# Antibody recognition of a scallop D-dopachrome decarboxylase

The target was D-dopachrome decarboxylase from the scallop family, Pectinidae. Its binding site spanned two helical stretches and adjoining loops, where lysines and glutamates lay among nonpolar side chains.

Target sequence: MPFIMCYTNLTKDKLPDEFAKWISELVSEVLTKPMEKITTTVSTDIDMMRMGSSGPTMMVQIHSIGVFDAERNPGYTEKFIKAIHEKLEVPPNRVVLQYLPVDKVMVGNVP

Starting antibody Fv: VH: EVQLQQSGAELVKPGASVKLSCTASGFTFTMSDFHWVKQRPEQGLEWIGRILPFNGRTKYDPKFQGKATITADTSSNSAYLQLSSLTSEDTAVYYCSRERYVIALHYWGQGTLVTVSA VL: DIQMTQSPSSLSASLGGKVTITCKASQDINNNVAWYQHKPGKGPRLLIHYGYKLQPGIPSRFSGSGSGRDYSFSISNLEPEDIATYYCLQDFLGLTFGGGTKLEIK

The two are predicted to dock like this:
Amino acid sequence: MPFIMCYTNLTKDKLPDEFAKWISELVSEVLTKPMEKITTTVSTDIDMMRMGSSGPTMMVQIHSIGVFDAERNPGYTEKFIKAIHEKLEVPPNRVVLQYLPVDKVMVGNVP
Amino acid sequence: EVQLQQSGAELVKPGASVKLSCTASGFTFTMSDFHWVKQRPEQGLEWIGRILPFNGRTKYDPKFQGKATITADTSSNSAYLQLSSLTSEDTAVYYCSRERYVIALHYWGQGTLVTVSA
Amino acid sequence: DIQMTQSPSSLSASLGGKVTITCKASQDINNNVAWYQHKPGKGPRLLIHYGYKLQPGIPSRFSGSGSGRDYSFSISNLEPEDIATYYCLQDFLGLTFGGGTKLEIK
């Protein structure tokens, strides 16, 4: 059950109209998780700083069961940074991924 | 189901222009990037360029700068390739293709033959 | 600009045999390579992406491997429907096709 929290200082007009769907489909493809198991929140127009700059920035937190480890994460990072940079022109060093493993017992939802 | 339907074959004279279309269905048009690829006999496949329909931005292979113009129309779910100042070297099959996130050129149209003949 | 050098330009092989096609990139492309089958009258068919990931519906006798600049694509247990031209594509920075490999089965 992936949970995606996407934070950016980009304004909403710099994103496609269905960006929550776009980022969800990207995560679904990269992690091999079904879309119906993904919940996504996108926050735009927020105050952000990275490396001493308030330039365009995106942080993506991905909570998921059983997909994150030291061997797989670098490949995910390459794919996410490339896709986000190519779509939105956020500089690659200003796209930040945070991988947050989740125990299945910590997820509450209707089966 | 994803479908990319390309316009029909073109017979055109040298020096003229032609505009090819690729109409998409089965997915949200503005969420995908669209590519055009040229295939001449014995020359293999050449990437021409791509467009992001949601903002209209394009990129082209340098060989096609000035030759090719890629546009999109979100109201008709269509991408277009315009070729100008046609010569015999532009005789080829032209494919449109949809990029799917980390899978470049995942879905392809059927191709459009352009023949440039005096 | 990333160049893709595909070898060989043509192949002839026997039914049930195995062939291997290679592509060499002009720089490291971190497995950002795809392999396509192209038959006359149809659009290309994606077989493998990200160096080794087989597309759904593609037989396991197709495989890909490699790293850095050097990538390989293999077909085992060759069947008559495998007669086609095969292309590699790098998608690391821009898009560049290899020159293609015509496969014939005798």
């Amino acid at each position: 059950m992936p949970f995606i929290m996407c934070y950016t200082n980009l304004t909403k007009d710099k994103l496609p109209d269905e960006f929550a769907k776009w980022i969800s489909e990207l995560v679904s493809e990269v992690l091999t998780k079904p879309m119906e198991k993904i919940t996504t929140t996108v926050s735009t127009d927020i105050d952000m700083m990275r490396m001493g700059s308030s330039g365009p920035t995106m942080m993506v937190q991905i909570h998921s069961i059983g997909v994150f480890d030291a061997e797989r994460n670098p490949g995910y990072t390459e794919k996410f940074i490339k896709a986000i940079h190519e779509k939105l022109e956020v500089p690659p060093n200003r796209v930040v991924l945070q991988y947050l493993p989740v125990d299945k017992v910590m997820v509450g939802n209707v089966p | 189901e994803v479908q990319l339907q390309q316009s029909g074959a073109e017979l055109v004279k040298p020096g003229a222009s032609v505009k090819l279309s690729c109409t998409a269905s089965g997915f949200t048009f503005t969420m995908s990037d669209f590519h055009w690829v040229k295939q001449r006999p014995e020359q293999g496949l050449e990437w021409i360029g791509r467009i992001l329909p949601f903002n209209g931005r394009t990129k082209y292979d340098p060989k096609f700068q000035g030759k090719a113009t890629i546009t999109a129309d979100t109201s008709s779910n269509s991408a277009y390739l315009q070729l100008s100042s046609l010569t015999s070297e532009d005789t080829a099959v032209y494919y449109c293709s949809r990029e799917r996130y980390v899978i470049a050129l995942h879905y392809w149209g059927q191709g459009t033959l352009v023949t440039v003949s005096a | 600009d990333i160049q893709m050098t595909q070898s060989p330009s043509s192949l002839s092989a026997s039914l049930g045999g195995k062939v291997t096609i290679t592509c060499k990139a002009s720089q490291d492309i971190n497995n950002n390579v795809a392999w396509y089958q192209h038959k006359p009258g149809k659009g290309p068919r994606l077989l493998i992406h990200y160096g080794y990931k087989l597309q759904p519906g593609i037989p396991s006798r197709f495989s890909g491997s490699g790293s850095g600049r050097d990538y390989s694509f293999s077909i085992s247990n060759l069947e008559p429907e495998d007669i086609a031209t095969y292309y590699c594509l790098q998608d690391f920075l821009g898009l560049t096709f290899g020159g293609g490999t015509k496969l014939e089965i005798k």

Residues are numbered sequentially along each chain, not by an antibody convention. All structures and binding outcomes were computed rather than measured.

## The CDR-H2 edge

Adding heavy-chain Phe54Tyr to the starting design was predicted to make binding much weaker. The phenylalanine had rested against target Leu15, Pro16 and Lys87, whereas the variant could not be placed reliably on the target. A hydroxyl may be costly to bury on this largely nonpolar patch, and phenylalanine was kept.

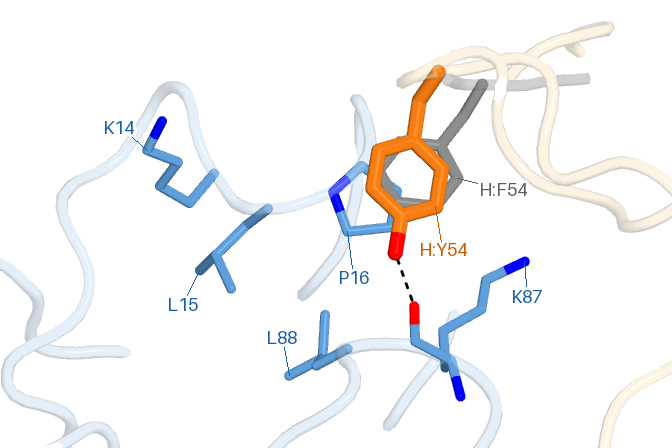
Heavy-chain Phe54Tyr near target Leu15, Pro16 and Lys87, with the old side chain gray, the new one orange and target residues blue. Only one of the repeated predictions is pictured each time, with dashes for its possible hydrogen bonds; some don't hold up in repeat predictions, and the text doesn't count them.

The next variant, heavy-chain Arg57Lys, was computed to be strongly destabilizing for binding. Arginine had lain against target Glu89, forming a salt bridge with it and a hydrogen bond to the backbone of target Lys87. Lysine gave no trustworthy complex and was dropped. Since the charge was unchanged, arginine's reach and branched hydrogen-bond donors probably mattered.

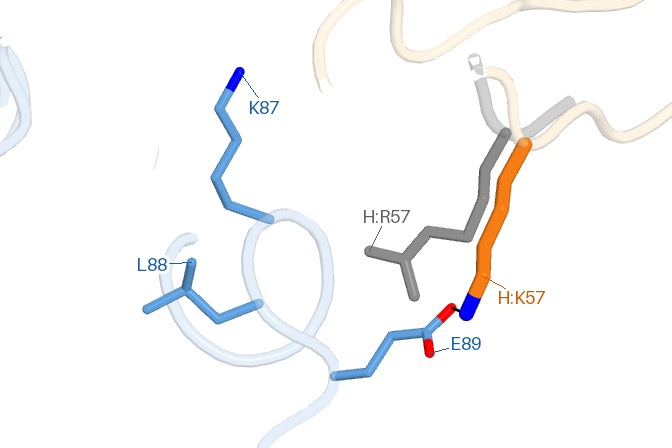
Heavy-chain Arg57Lys beside target Lys87, Leu88 and Glu89.

## The light chain near target Glu78 and Lys82

For predicted binding, light-chain Phe92Lys in CDR-L3 was beneficial. Phenylalanine had only grazed target Glu78 and Lys82, while lysine formed a salt bridge with Glu78, apparently a better use of a position facing charged residues. Heavy-chain Arg100 and Tyr101 also settled against target Glu29. This variant became the best design so far.

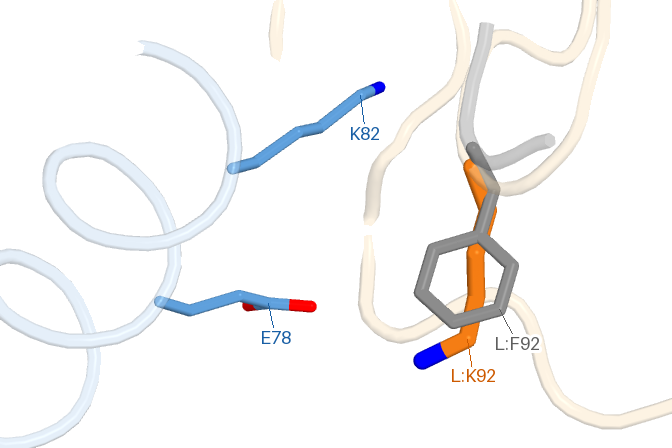
Light-chain Phe92Lys beside target Glu78 and Lys82.

On that background, light-chain Asp91Glu was classed as sharply lowering predicted affinity. The aspartate's backbone had hydrogen-bonded to target Lys82, but with glutamate the binding geometry was uncertain. The loop may have had little room for a longer side chain, and aspartate stayed.

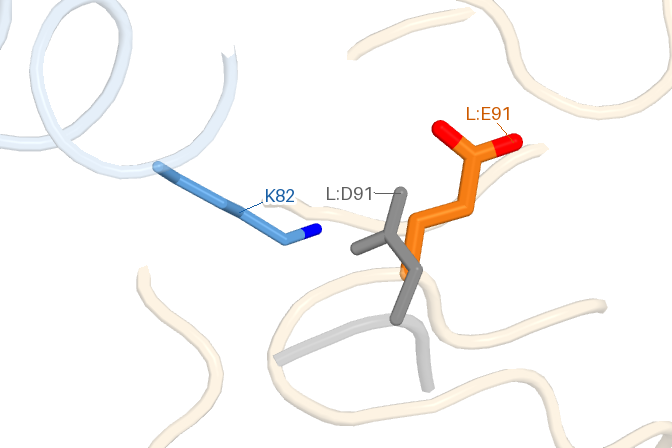
Light-chain Asp91Glu beside target Lys82.

In a word, the predicted effect of light-chain Asn31Ile was neutral. Neither residue made a lasting contact with the target from this CDR-L1 position. Elsewhere, heavy-chain Thr28 gained a hydrogen bond to target Glu18, while heavy-chain Arg100 lost its packing and salt bridge with target Glu29. The mutation was not carried forward.

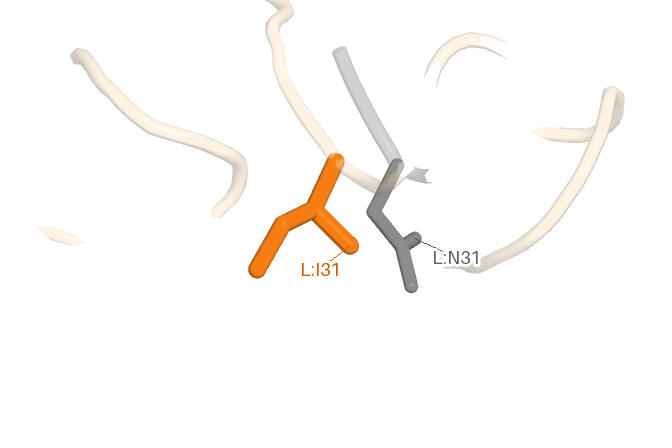
Light-chain Asn31Ile, with no target residue near enough to show.

Adding light-chain Asn30Gly was expected to leave binding about the same. Asparagine had leaned on target Glu78 and hydrogen-bonded to it, whereas glycine hardly reached it. The bond may have been dispensable because light-chain Asn32 and Lys92 also engaged that glutamate. The best design so far was unchanged.

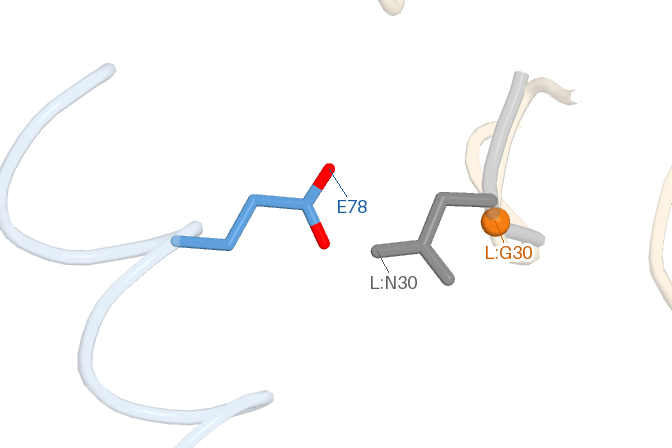
Light-chain Asn30Gly beside target Glu78.

## The surfaces around target Pro16 and Lys79

The computed verdict on heavy-chain Phe54Glu was strongly destabilizing for binding. With the ring that had covered target Leu15, Pro16 and Lys87 removed, no dependable arrangement emerged, and the variant was discarded. Despite the nearby lysine, a carboxylate was probably a poor substitute for nonpolar packing.

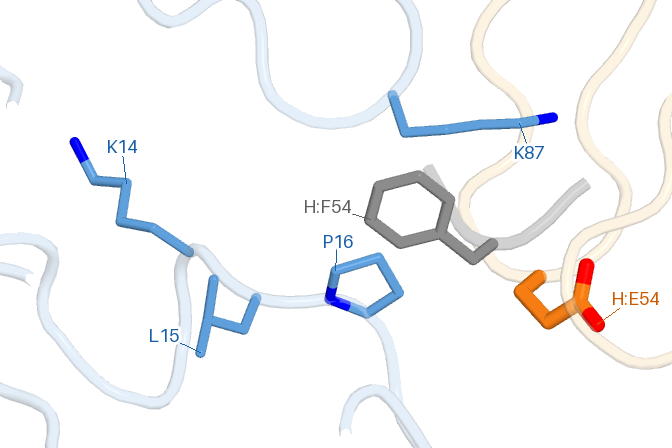
Heavy-chain Phe54Glu among target Lys14, Leu15, Pro16 and Lys87.

For modelled binding, light-chain Asn32Asp was neutral. A hydrogen bond to target Glu78 gave way to a salt bridge with target Lys79, but the new negative charge also sat close to Glu78, so attraction and repulsion may have cancelled. Light-chain Lys53 no longer crowded target Lys79, while heavy-chain Arg100 and Tyr101 lost their packing against target Glu29. Asparagine was retained.

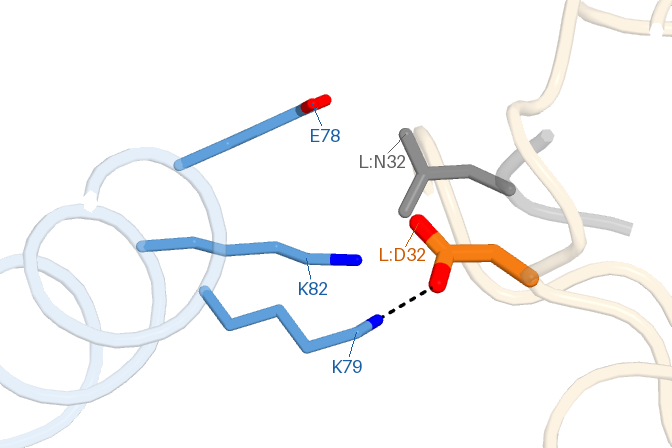
Light-chain Asn32Asp near target Glu78, Lys79 and Lys82.

Light-chain Lys53Glu, in CDR-L2, was predicted to be affinity-enhancing. The original lysine had placed a positive charge beside target Lys79, and glutamate turned that pairing into a salt bridge. The reversal plausibly helped by both removing a repulsion and adding an attraction. Light-chain Asp91 also regained a salt bridge with target Lys82 seen in the starting design. The mutation joined Phe92Lys in the best design so far.

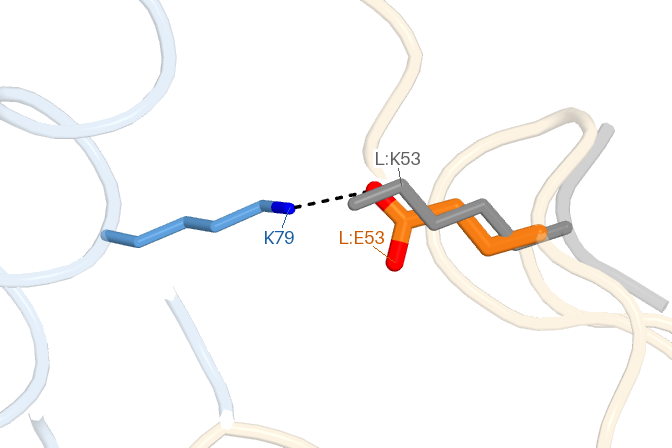
Light-chain Lys53Glu beside target Lys79.

The prediction for light-chain Gly51Asn was best summed up as neutral. Although it lay in the same loop, neither glycine nor asparagine engaged the target consistently, and the mutation was left out.

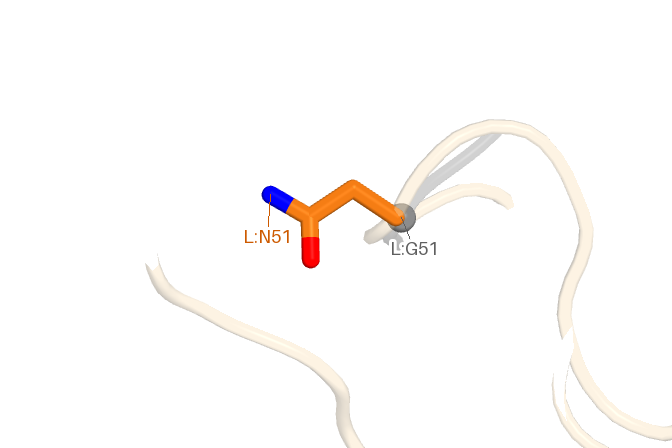
Light-chain Gly51Asn, with no target residue close enough to appear.

## Heavy-chain position 54

Adding heavy-chain Phe54Leu was predicted to make binding weaker. Phenylalanine had spanned target Leu15, Pro16 and Lys87, but leucine held only Pro16. Heavy-chain Met31 shifted from target Lys21 to Pro16 and Lys87, and heavy-chain Glu99 gained a salt bridge with target Lys87. Nonpolar character alone seemed unable to replace the broad ring, so leucine was not adopted.

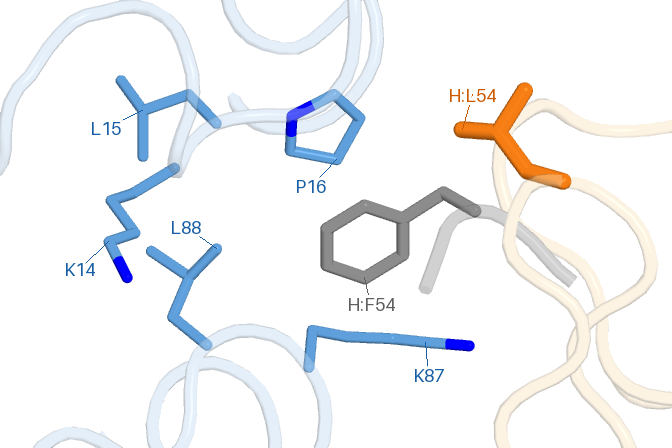
Heavy-chain Phe54Leu near target Leu15, Pro16 and Lys87.

Heavy-chain Phe54Gln was modelled as greatly destabilizing for binding. Glutamine kept contact with target Pro16, touched Asp17 and hydrogen-bonded to its backbone, but gave up Leu15 and Lys87. Heavy-chain Met31 traded target Lys21 for Pro16, and heavy-chain Glu99 again paired with target Lys87. The new polar contacts apparently did not repay the lost aromatic packing, and the variant was set aside.

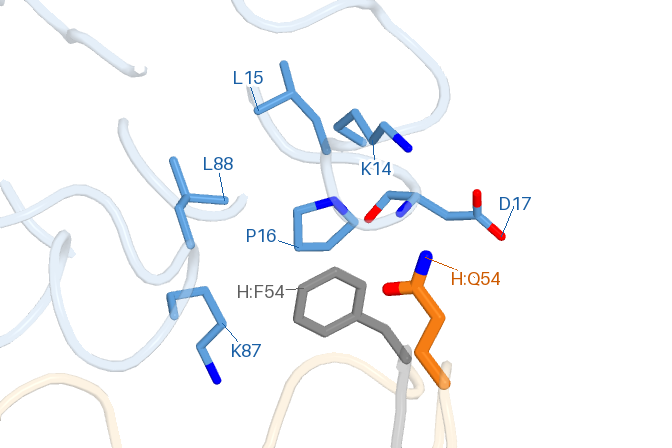
Heavy-chain Phe54Gln near target Leu15, Pro16, Asp17 and Lys87.

Tried again with light-chain Phe92Lys and Lys53Glu in place, heavy-chain Phe54Tyr was detrimental to predicted binding, though less severely than before. Tyrosine still covered target Leu15 and Pro16, but exchanged packing against Lys87 for a hydrogen bond to its backbone. That bond may not have offset the cost of taking the hydroxyl out of water. Phenylalanine remained.

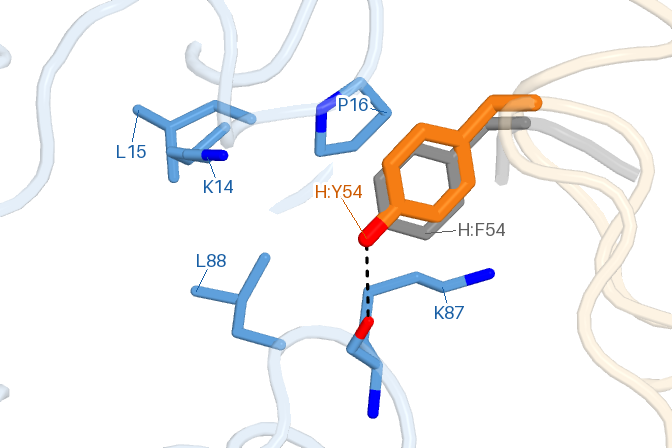
Heavy-chain Phe54Tyr among target Lys14, Leu15, Pro16, Lys87 and Leu88.

## CDR-H1 and the target helix bearing Lys82 and Lys87

Heavy-chain Phe29Ser was classed as greatly enhancing predicted affinity. Neither residue at this CDR-H1 position held a stable contact with the target, but the interface shifted. Heavy-chain Met31 left target Lys21 to nestle against Pro16 and Lys87. Heavy-chain Phe54 lost its packing against target Lys87, heavy-chain Arg50 approached that lysine's like charge, and heavy-chain Tyr101 lost its hydrogen bond to target Glu25.

These mixed changes did not explain so large a gain, although removing a bulky side chain may have let the loop seat differently. The mutation was carried forward.

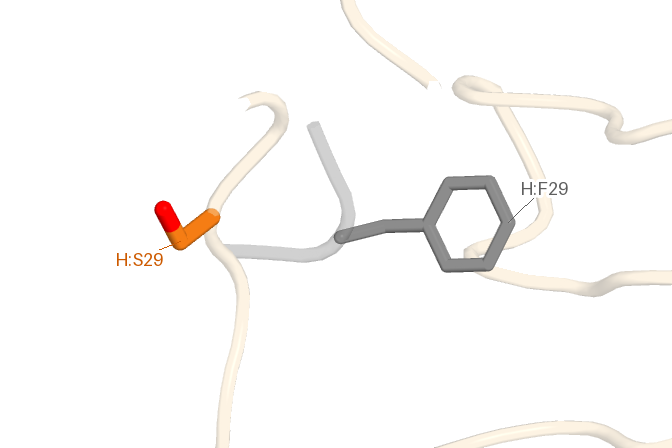
Heavy-chain Phe29Ser, with the old binder laid onto the new pose and no target residue near enough to show.

In brief, predicted binding with heavy-chain Arg50Ile was far worse. This CDR-H2 arginine had formed a salt bridge with target Glu86 while lying near Lys87, and isoleucine engaged neither. Heavy-chain Phe54 and Tyr101 recovered the contacts they had just lost, but target Glu29 lost packing from heavy-chain Arg100 and hydrogen bonds from the backbones of heavy-chain Tyr101 and Val102. The salt bridge, and perhaps the orientation it supported, seemed to outweigh the nearby repulsion. Arginine was kept.

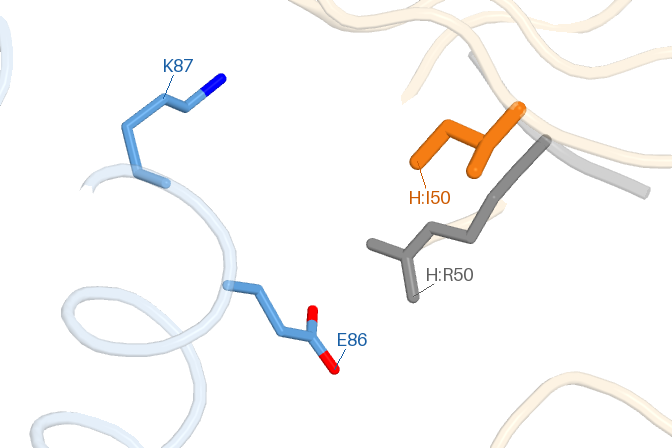
Heavy-chain Arg50Ile beside target Glu86 and Lys87.

Adding light-chain Asp91Asn was expected to weaken binding. Asparagine preserved the hydrogen bond from its backbone to target Lys82 but could not form the salt bridge, and light-chain His49 lost contact with target Lys79. Together with the glutamate variant, this suggested that both charge and length mattered here. Aspartate was retained.

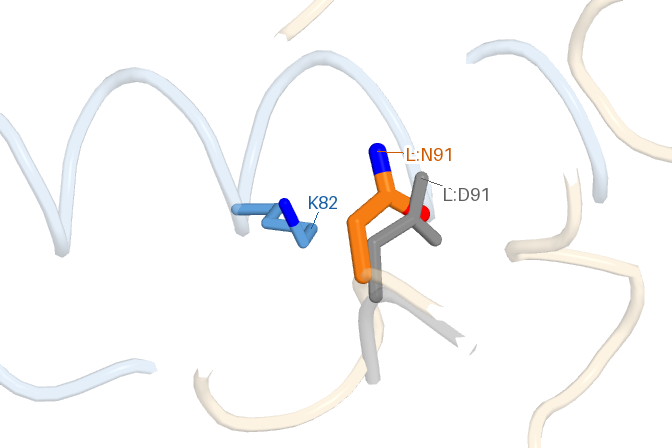
Light-chain Asp91Asn beside target Lys82.

## The whole interface

The best design overall combined heavy-chain Phe29Ser with light-chain Lys53Glu and Phe92Lys. It was predicted to bind far better than the starting antibody, and its interface was modelled with confidence.

Final sequences: VH: EVQLQQSGAELVKPGASVKLSCTASGFTSTMSDFHWVKQRPEQGLEWIGRILPFNGRTKYDPKFQGKATITADTSSNSAYLQLSSLTSEDTAVYYCSRERYVIALHYWGQGTLVTVSA VL: DIQMTQSPSSLSASLGGKVTITCKASQDINNNVAWYQHKPGKGPRLLIHYGYELQPGIPSRFSGSGSGRDYSFSISNLEPEDIATYYCLQDKLGLTFGGGTKLEIK

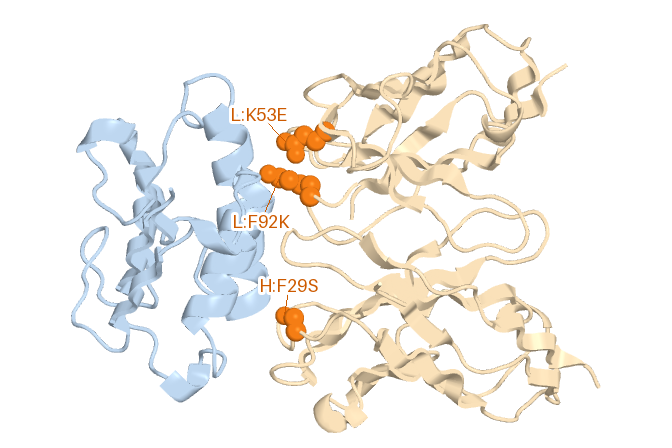
The final complex, with the target pale blue, the binder pale orange, and the side chains from heavy-chain Phe29Ser and light-chain Lys53Glu and Phe92Lys as orange spheres.

The predictions favored large, mostly nonpolar heavy-chain side chains over the target's hydrophobic patches: Phe54 on target Leu15 and Pro16, Met31 on Pro16, Trp22 and Leu88, and Tyr101 on Trp22 and Leu26. Of these, only position 54 was varied, and phenylalanine surpassed every replacement tried. At heavy-chain position 29, outside direct contact, small polar serine was preferred to phenylalanine.

Around that packing, the predictions favored complementary charges. Heavy-chain Arg50 and Arg57 met target Glu86 and Glu89, while light-chain Glu53, Asp91 and Lys92 met target Lys79, Lys82 and Glu78, respectively. Heavy-chain Asp33 and Glu99 paired with target Lys87, and heavy-chain Arg100 with target Glu29, although these went untested.

In the heavy chain, the predictions argued against a smaller or more polar residue at position 54, lysine at 57 and isoleucine at 50. In the light chain, they argued against a positive charge at 53 and against lengthening or neutralizing Asp91.